Side-chain edits at the interface of a nanobody and a DUF2461 family protein

The target is a DUF2461 family protein from Microcella, possibly a single domain of it.

Target sequence: MSSHNLAPAVAWFERVAADNTREFWQRERSAYRSDVSGPFAALLAEVDRDASAWKVYRPHNDTRFGSDRGPLKTFIGALRVEPDGTGRYLQLDARGLLASSGMPFLAPDQLPRWRAALLDTPGSAFASAVERATAAGGTLKSGYPEPLVRAPRGVDPEHPRIVWLRWKGVEVYGRHAADAPDAAAAIRSTWDAGAEVCRWLAEHVGPSALERPRR

Starting nanobody, numbered sequentially along the chain: QVQLQESGGGLVQAGGSLRLSCAASGRTSSLNIMGWFRQAPGKEREFVTAISWSGGSTNYADSVKGRFTISRDNAKNTAYLQMNSLKPEDTAVYYCAGDKGKGMWGLFLADYWGQGTQVTVSS

Co-folded model of the target and the binder:
């Protein structure tokens, strides 16, 4: 049985979507912790004992890239990145929960390793890991930015794994209802579904220079 | 919170150089990564370069590698972008970003962004 009531957070995000303004924030901000960030943090602590490893994102949007979005996010998210370069993400919004894992933003030093591994023997192991992730209920998706339109330079456009070779990031994700009977188990099931893909990424792609500790 | 402010943009002829600055103020001790993105009209925001705050490790987009250099001055809480051998395709608004999260995922989802500085490279 879930110990978390997420209905107030879903309602908060529905209200933000209907009235995404600074006046809404001024009026409603006192409820943000009790309705949104508190319950979200409690859920996060249930799914991962190492809460200090997570960064929870703030409620305000950066409006310079899209002035029509409004000043507030319509979701709350949290991120944990591992020393091996893989990460896990949890989000709560009006549609409920989203969990994901992988390397959705391959750094310039990671992207060549991603492509080299897919072109060689490890590529078939990746395909098998994707099949098992899908069978376990995970969904593989391209990360960011959007994939190349054409084959990467020097890559056969007919390569069996060409779709993934065009990607610039990768993740396994799943969505769950906010009122799922055991939200923590649902979130863990999505991260578990992606675990083999993440192990492959850790082994064959590895961390960027930006994630590795200095020696 | 953290405030980021870019400076140093301008108009330059192809082959020229510019140096951008990104000054961070506020509770800057929590930043783990800073970087630069750029956006040309009608295009999506593009990663340019990043530097880890604790270790000084860097990464560069292929399109700028060898021409651009990111650095930091811890005493001033400032990141710098030295841009050499500029090309017309480098024309864009350049944005500084910073975050408490790690790696590229943290930077792409960064909580802190500057207002942008225009760089225009004439042919």
């Amino acid at each position: 049985m879930s110990s978390h009531n997420l209905a107030p957070a879903v309602a908060w995000f529905e209200r933000v979507a209907a009235d995404n303004t600074r006046e809404f924030w001024q009026r409603e901000r006192s409820a943000y912790r009790s309705d949104v960030s508190g319950p979200f943090a409690a859920l996060l602590a249930e799914v991962d004992r190492d809460a200090s490893a997570w960064k929870v994102y703030r409620p305000h949007n950066d409006t310079r890239f899209g002035s029509d979005r409004g000043p507030l996010k319509t979701f709350i998210g949290a991120l944990r990145v591992e020393p091996d370069g893989t990460g896990r993400y949890l989000q709560l919004d009006a549609r409920g929960l989203l969990a994901s894992s992988g390397m959705p933003f391959l750094a310039p030093d990671q992207l060549p390793r991603w492509r080299a591994a897919l072109l060689d023997t490890p590529g078939s192991a990746f395909a098998s890991a994707v099949e098992r992730a899908t069978a376990a209920g995970g969904t593989l998706k391209s990360g960011y930015p959007e994939p190349l339109v054409r084959a990467p330079r020097g890559v056969d456009p007919e390569h069996p794994r060409i779709v993934w070779l065009r990607w610039k990031g990768v993740e396994v994700y799943g969505r769950h209802a906010a009122d799922a009977p055991d939200a923590a188990a649902a979130i863990r099931s999505t991260w578990d579904a992606g675990a083999e893909v993440c192990r492959w990424l850790a082994e064959h792609v590895g961390p960027s220079a930006l994630e590795r500790p200095r020696r | 919170q953290v405030q980021l402010q870019e400076s140093g943009g301008g108009l330059v002829q192809a082959g020229g150089s510019l140096r951008l600055s990104c000054a961070a103020s506020g509770r800057t001790s929590s930043l783990n990564i800073m970087g630069w993105f750029r956006q040309a009209p009608g295009k999506e925001r593009e990663f340019v370069t990043a530097i880890s705050w604790s270790g000084g490790s860097t990464n560069y987009a292929d399109s700028v590698k060898g021409r651009f250099t990111i650095s930091r001055d811890n005493a001033k809480n400032t990141a710098y972008l030295q841009m050499n051998s500029l090309k017309p395709e480098d024309t864009a608004v350049y944005y500084c970003a910073g975050d408490k999260g790690k790696g590229m995922w943290g930077l792409f989802l960064a909580d802190y962004w500057g207002q942008g500085t225009q760089v225009t490279v004439s042919s």

All structures and binding effects described here are model predictions, and experiments might show something different.

In the F108P variant, the predicted interaction with the target is greatly weakened. Phe108, in the binder's CDR3, rests against target Phe105, whereas proline only grazes target Tyr144. Binder Trp105 also loses its contact with target Phe105. Proline removes an aromatic ring and restricts the backbone, and either change could disturb the loop. The starting sequence remains the working design.

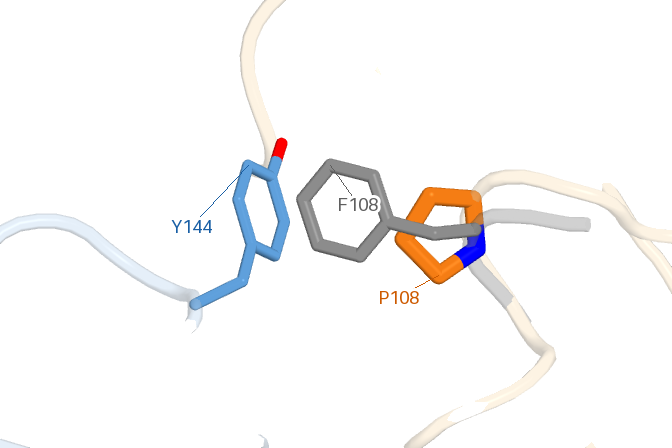
F108P near target Tyr144, with the old binder laid onto the new pose, the old side chain in gray, the new one in orange and the target in blue. Each close-up shows one of several predicted models, with close polar atoms joined by dashes; the description keeps to bonds found in a majority of the models.

The predicted effect of D99A, also in CDR3, is unfavorable for binding. Binder Asp99 forms a salt bridge with target Lys55, while alanine makes no lasting contact. Binder Lys100 now lies close to that same lysine, so the edit probably exchanges an attraction for a repulsion.

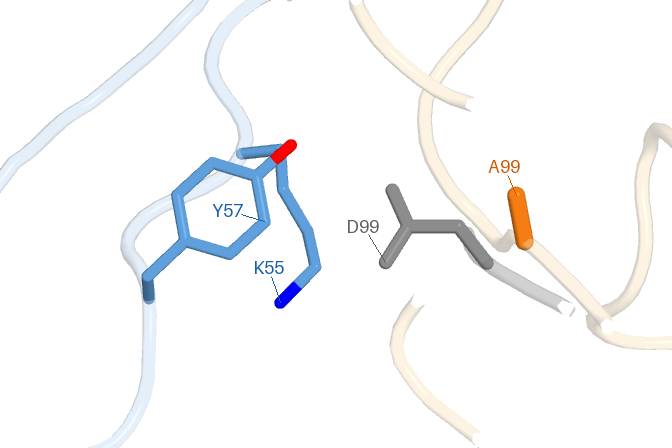
D99A with target Lys55 and Tyr57.

The G56E variant seems, by prediction, to bind much less strongly than the working design. Gly56 in CDR2 only brushes target Arg214, and glutamate finds no stable partner despite its complementary charge. The backbone hydrogen bond from binder Gly55 to Arg214 disappears. The loop may depend on the flexibility of glycine, although the contacts hardly account for so large a loss.

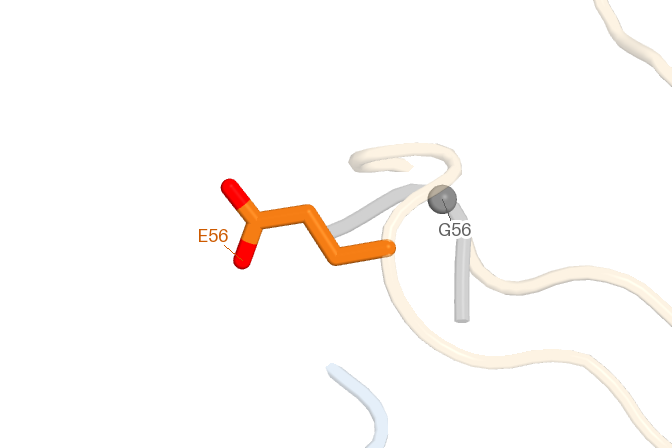
G56E, with the old binder laid onto the new pose and no target residue near enough to draw.

If the binder undergoes K100S, K102T and G106F in CDR3, its complex with the target is expected to form more readily. Binder Gly106 scarcely reaches the target, but phenylalanine packs against Lys55 and the strand residues Leu79 and Val81, plausibly covering an unused hydrophobic surface. Ser100 takes away a positive charge beside target Lys55, and Thr102 lightly touches target Leu210, Glu211 and Pro213. Elsewhere, binder Ser54 gains contact with target Arg214. The benefit cannot be assigned to any single edit, and all three enter the working design.

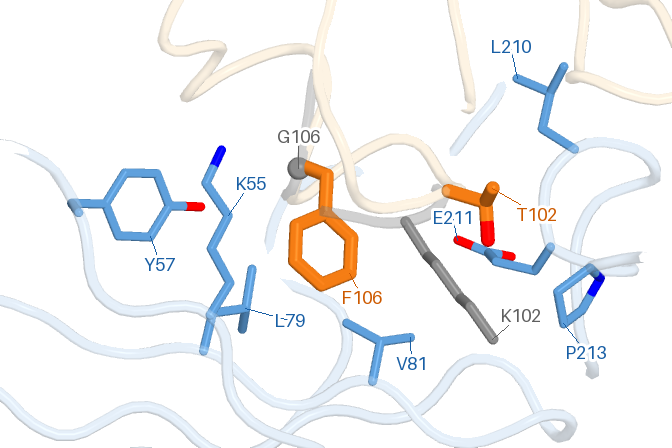
G106F and K102T with target Lys55, Leu79, Val81, Leu210, Glu211 and Pro213.

In the L109Y variant, the modelled interaction is weakened. Leu109 in CDR3 lies against target Tyr57. Tyrosine keeps this contact and also reaches target Phe105, while binder Ser54 loses Arg214. The added contact brings no net benefit, perhaps because a rigid ring fits here less well than a branched aliphatic chain.

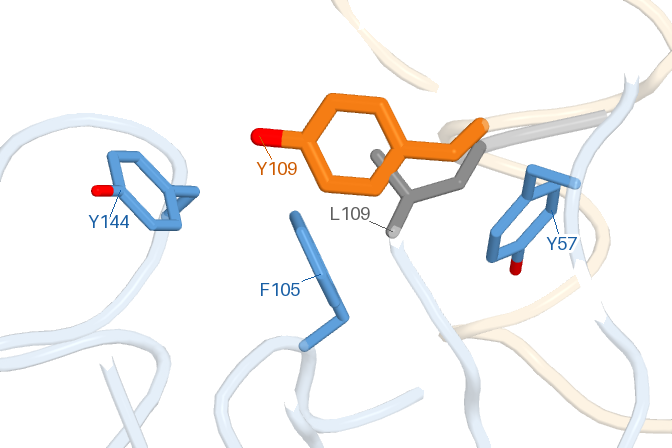
L109Y with target Tyr57, Phe105 and Tyr144.

For A50T in CDR2, the computed effect on binding is unfavorable. Both alanine and threonine contact target Leu210, but with threonine present, binder Ile33 no longer does, and binder Ser54 parts from Arg214. The larger, more polar side chain may crowd the hydrophobic site that receives Leu210.

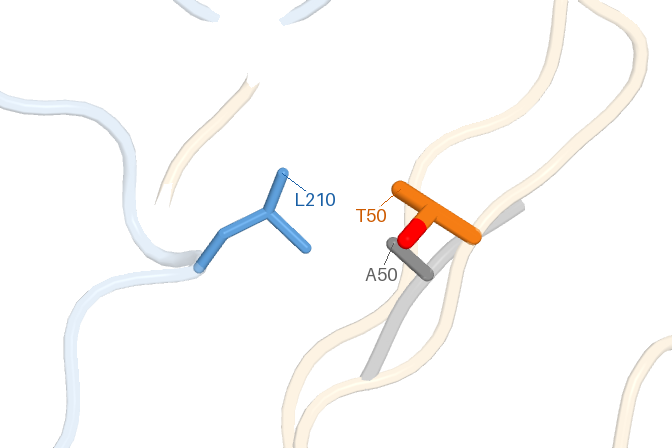
A50T with target Leu210.

The I33L variant, edited in CDR1, appears in the model to bind less strongly than the working design. Leucine still meets target Leu210, yet binder Asn59 loses its packing and a hydrogen bond with target Asp109, and the contact of binder Ser54 with Arg214 is again absent. Since the two isomers are similarly hydrophobic, the branching of isoleucine probably matters to the fit.

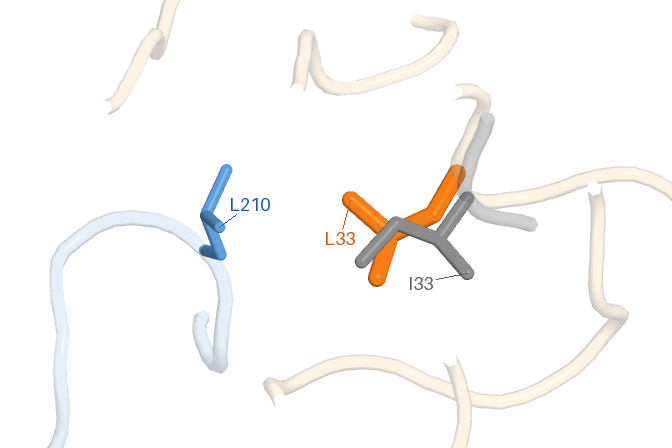
I33L with target Leu210.

With S54A and S57R in CDR2 and S100D in CDR3, the complex is predicted to form less readily. Ala54 gives up the serine's contact with target Arg214, and Arg57 merely retains the contact with target Ala209. Asp100 gains a salt bridge to target Lys55, which the serine only grazed. That new charge pair does not make the combination favorable, though the individual effects cannot be separated.

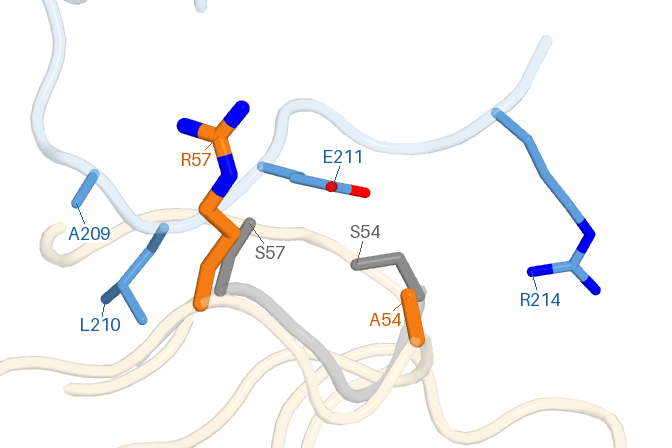
S57R and S54A with target Ala209, Leu210, Glu211 and Arg214.

In the variant combining I33F, W105V and L109F, the computed interaction is severely weakened. Binder Trp105 in CDR3 spans target Leu79, Val81, Gly87, Tyr89, Pro104 and Phe105, and valine fails to reach Val81, Gly87 and Tyr89. Binder Phe33 stays on target Leu210, but binder Ala50 leaves it, and CDR2 also loses Ala209 and Arg214. Binder Phe109 keeps target Tyr57 and adds Tyr144. Reduced coverage of the strands and crowding around Leu210 may both contribute.

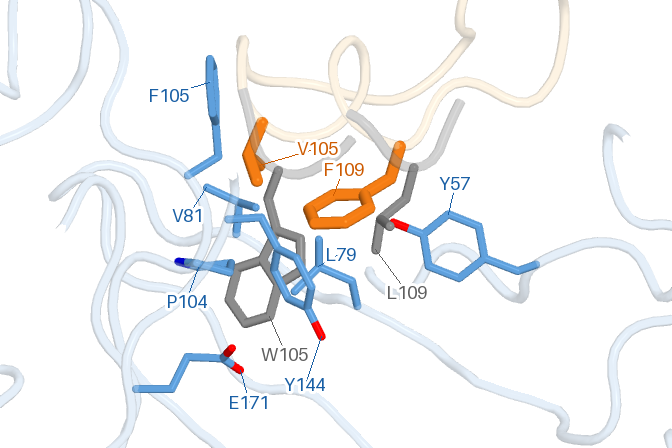
W105V and L109F with target Tyr57, Leu79, Val81, Pro104, Phe105 and Tyr144.

The predicted effect of W105F alone is highly unfavorable. Like valine, phenylalanine holds target Leu79, Pro104 and Phe105 but misses Val81, Gly87 and Tyr89. A new contact between binder Thr102 and target Pro213 does not compensate. Aromatic character is apparently insufficient, as this smaller, nonpolar ring covers less of the strands and offers no polar interaction in return.

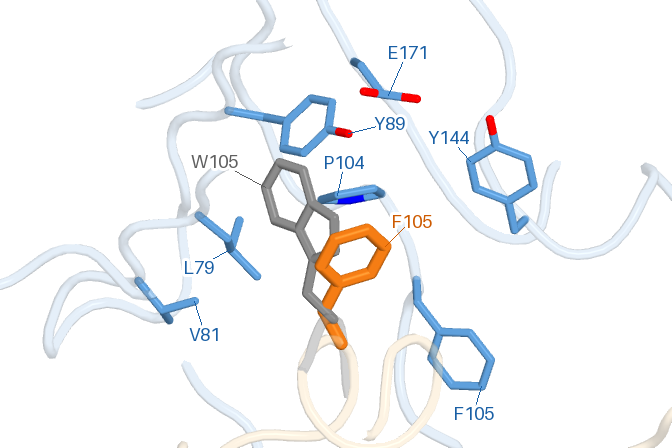
W105F with target Leu79, Val81, Tyr89, Pro104 and Phe105.

A variant carrying S54W, N59M and M104W is modelled as binding far less strongly than the working design. In CDR2, Trp54 meets target Arg212 instead of Arg214, and Met59 keeps the asparagine's packing without its hydrogen bonds to target Asp109. In CDR3, Met104 lies on target Phe105, Ala107 and Leu210, whereas tryptophan moves to Leu79, Val81 and Pro104 and hydrogen bonds to the backbone of Gly85. Binder Trp105 loses Tyr89 and binder Phe106 loses Lys55, which suggests that Trp104 competes with its neighbours for space, although no edit is isolated here.

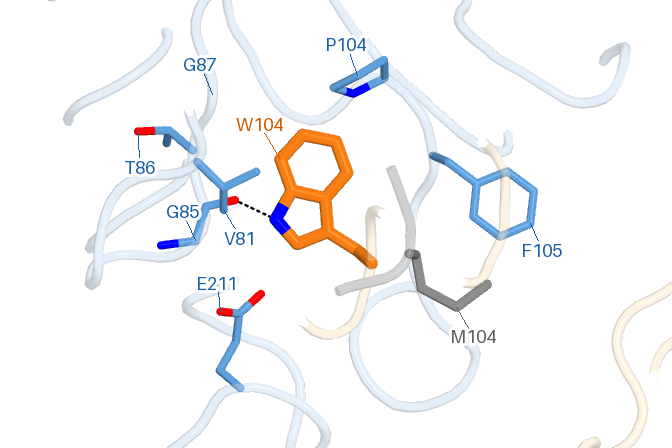
M104W with target Val81, Gly85, Pro104 and Phe105.

If the binder undergoes L109F alone, the complex is expected to form less readily. Phenylalanine contacts target Tyr57 as leucine does, and binder Asn32 gains a hydrogen bond to target Arg214. These contacts do not explain the decline, but its agreement with L109Y points to the ring, and not just the tyrosine hydroxyl, as the poor fit.

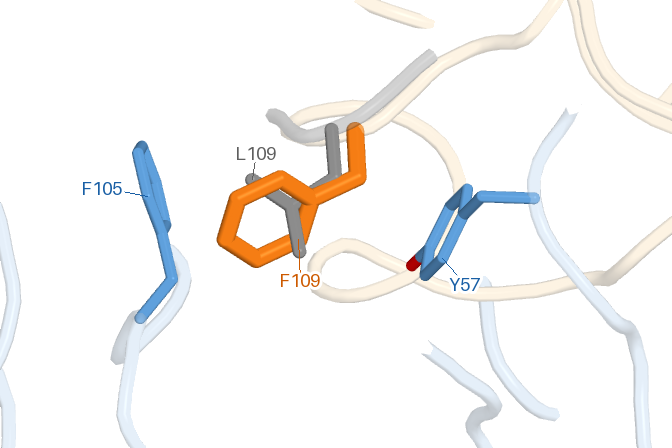
L109F with target Tyr57 and Phe105.

In the variant with M104L, F106A and L109Y, the predicted interaction is much weaker. Binder Leu104 retains target Phe105 and Ala107 but falls short of Leu210. Ala106 surrenders the packing against target Lys55, Leu79 and Val81, and only skims Tyr57 and Leu79. Binder Tyr109 again contacts target Tyr57 and Phe105. Because L109Y alone has a smaller cost, the lost hydrophobic contacts at binder positions 104 and 106 probably add to it.

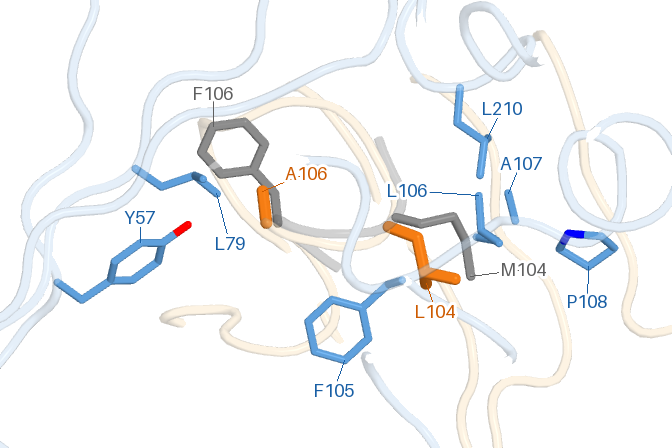
M104L and F106A with target Tyr57, Leu79, Phe105, Ala107 and Leu210.

The computed effect of D99Y is very unfavorable for binding. The edit removes the carboxylate that pairs with target Lys55, and the model cannot place this variant on the target reliably, so its contacts are unknown. Together with D99A, the result suggests that the negative charge matters, and the bulk of tyrosine may impose a further cost.

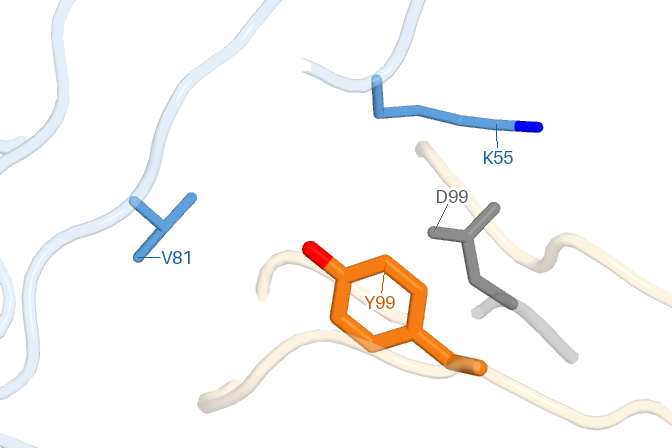
D99Y with target Lys55 and Val81.

The N59M variant seems, by prediction, to bind more strongly than the working design. Binder Asn59 packs against target Pro108, Asp109 and Leu210 and hydrogen bonds to both the backbone and side chain of Asp109. Methionine keeps the packing without those bonds. A nonpolar side chain may suit the proline and leucine better, as hydrogen bonds gain little when water can supply them equally well. The earlier loss with S54W and M104W therefore probably arises from one or both of those edits. Met59 joins the working design.

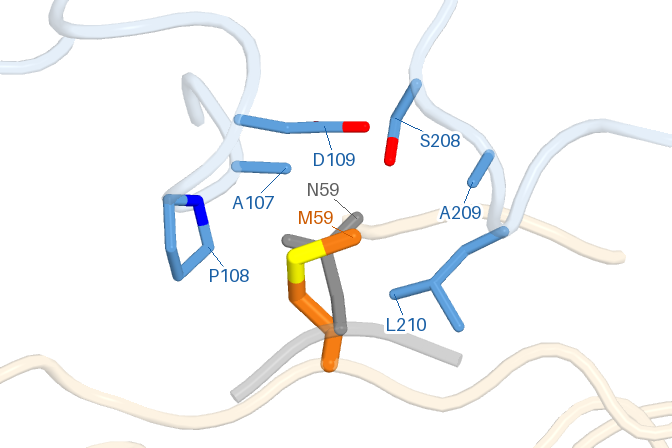
N59M with target Pro108, Asp109, Ala209 and Leu210.

With W105H, the complex is expected to form about as readily as that of the working design. Histidine leaves target Gly87, Tyr89, Pro104 and Phe105, keeps Leu79, adds Lys55 and Val81, and hydrogen bonds to the Leu79 backbone. Binder Thr102 and Gly103 form hydrogen bonds to target Glu211, while binder Met104 exchanges target Phe105 and Ala107 for Leu79. These polar contacts, which do not appear with phenylalanine or valine, may offset the lost packing. The working design keeps Trp105.

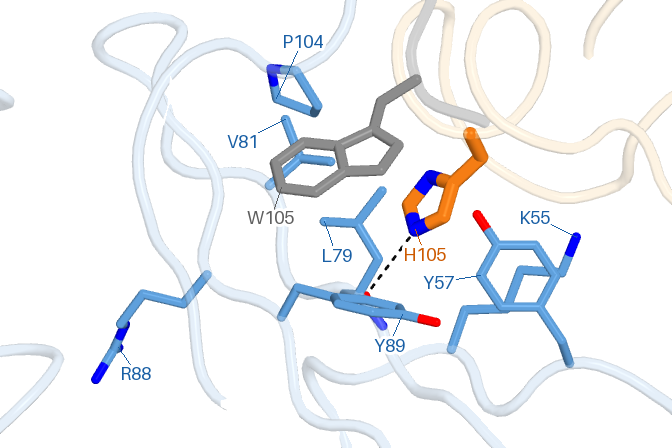
W105H with target Lys55, Leu79, Val81, Tyr89 and Pro104.

In the M59V variant, the predicted interaction is preserved. Valine contacts target Pro108, Asp109 and Leu210 just as methionine does, although binder Asp111 loses its packing against target Arg58. Nonpolar character seems to count for more than length at this position. Met59 is retained.

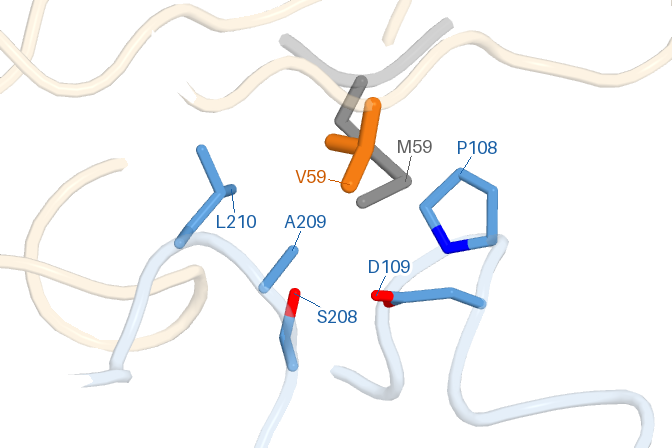
M59V with target Pro108, Asp109 and Leu210.

The best design overall carries N59M, K100S, K102T and G106F. It is predicted to bind better than the starting nanobody, and its interface is modelled with confidence.

Final sequence: QVQLQESGGGLVQAGGSLRLSCAASGRTSSLNIMGWFRQAPGKEREFVTAISWSGGSTMYADSVKGRFTISRDNAKNTAYLQMNSLKPEDTAVYYCAGDSGTGMWFLFLADYWGQGTQVTVSS

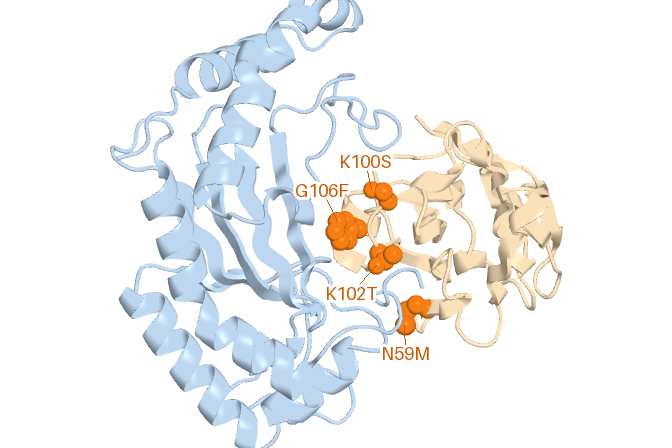
The final complex, with the target in pale blue, the binder in pale orange and side chains that differ from the start as orange spheres.

The predictions favor a binder whose CDR3 covers the target's strand residues Leu79, Val81 and Tyr89 and the loop around its Phe105. Binder Trp105 and Phe108 serve this purpose, probably helped by Met104 and Phe106, which are only edited in combinations. Histidine can replace Trp105 through a different set of contacts. Around target Leu210 and Pro108, the preference is for closely fitting nonpolar side chains: isoleucine at binder position 33, alanine at 50, and methionine or valine at 59. Target Tyr57 is best met by binder Leu109, and target Lys55 by the negative charge of binder Asp99. Binder Asp111 also pairs with target Lys55 and Arg58, and framework residues Arg45, Tyr95 and Trp113 pack against target Phe65, though none of these is tested by an edit.

The predictions argue against an uncharged residue at binder position 99, glutamate in place of Gly56, proline at 108, a smaller nonpolar residue at 105, an aromatic ring at 109, and even modest changes of shape at 33 and 50. Throughout, they favor a good fit to the target's hydrophobic surfaces more consistently than added hydrogen bonds or salt bridges.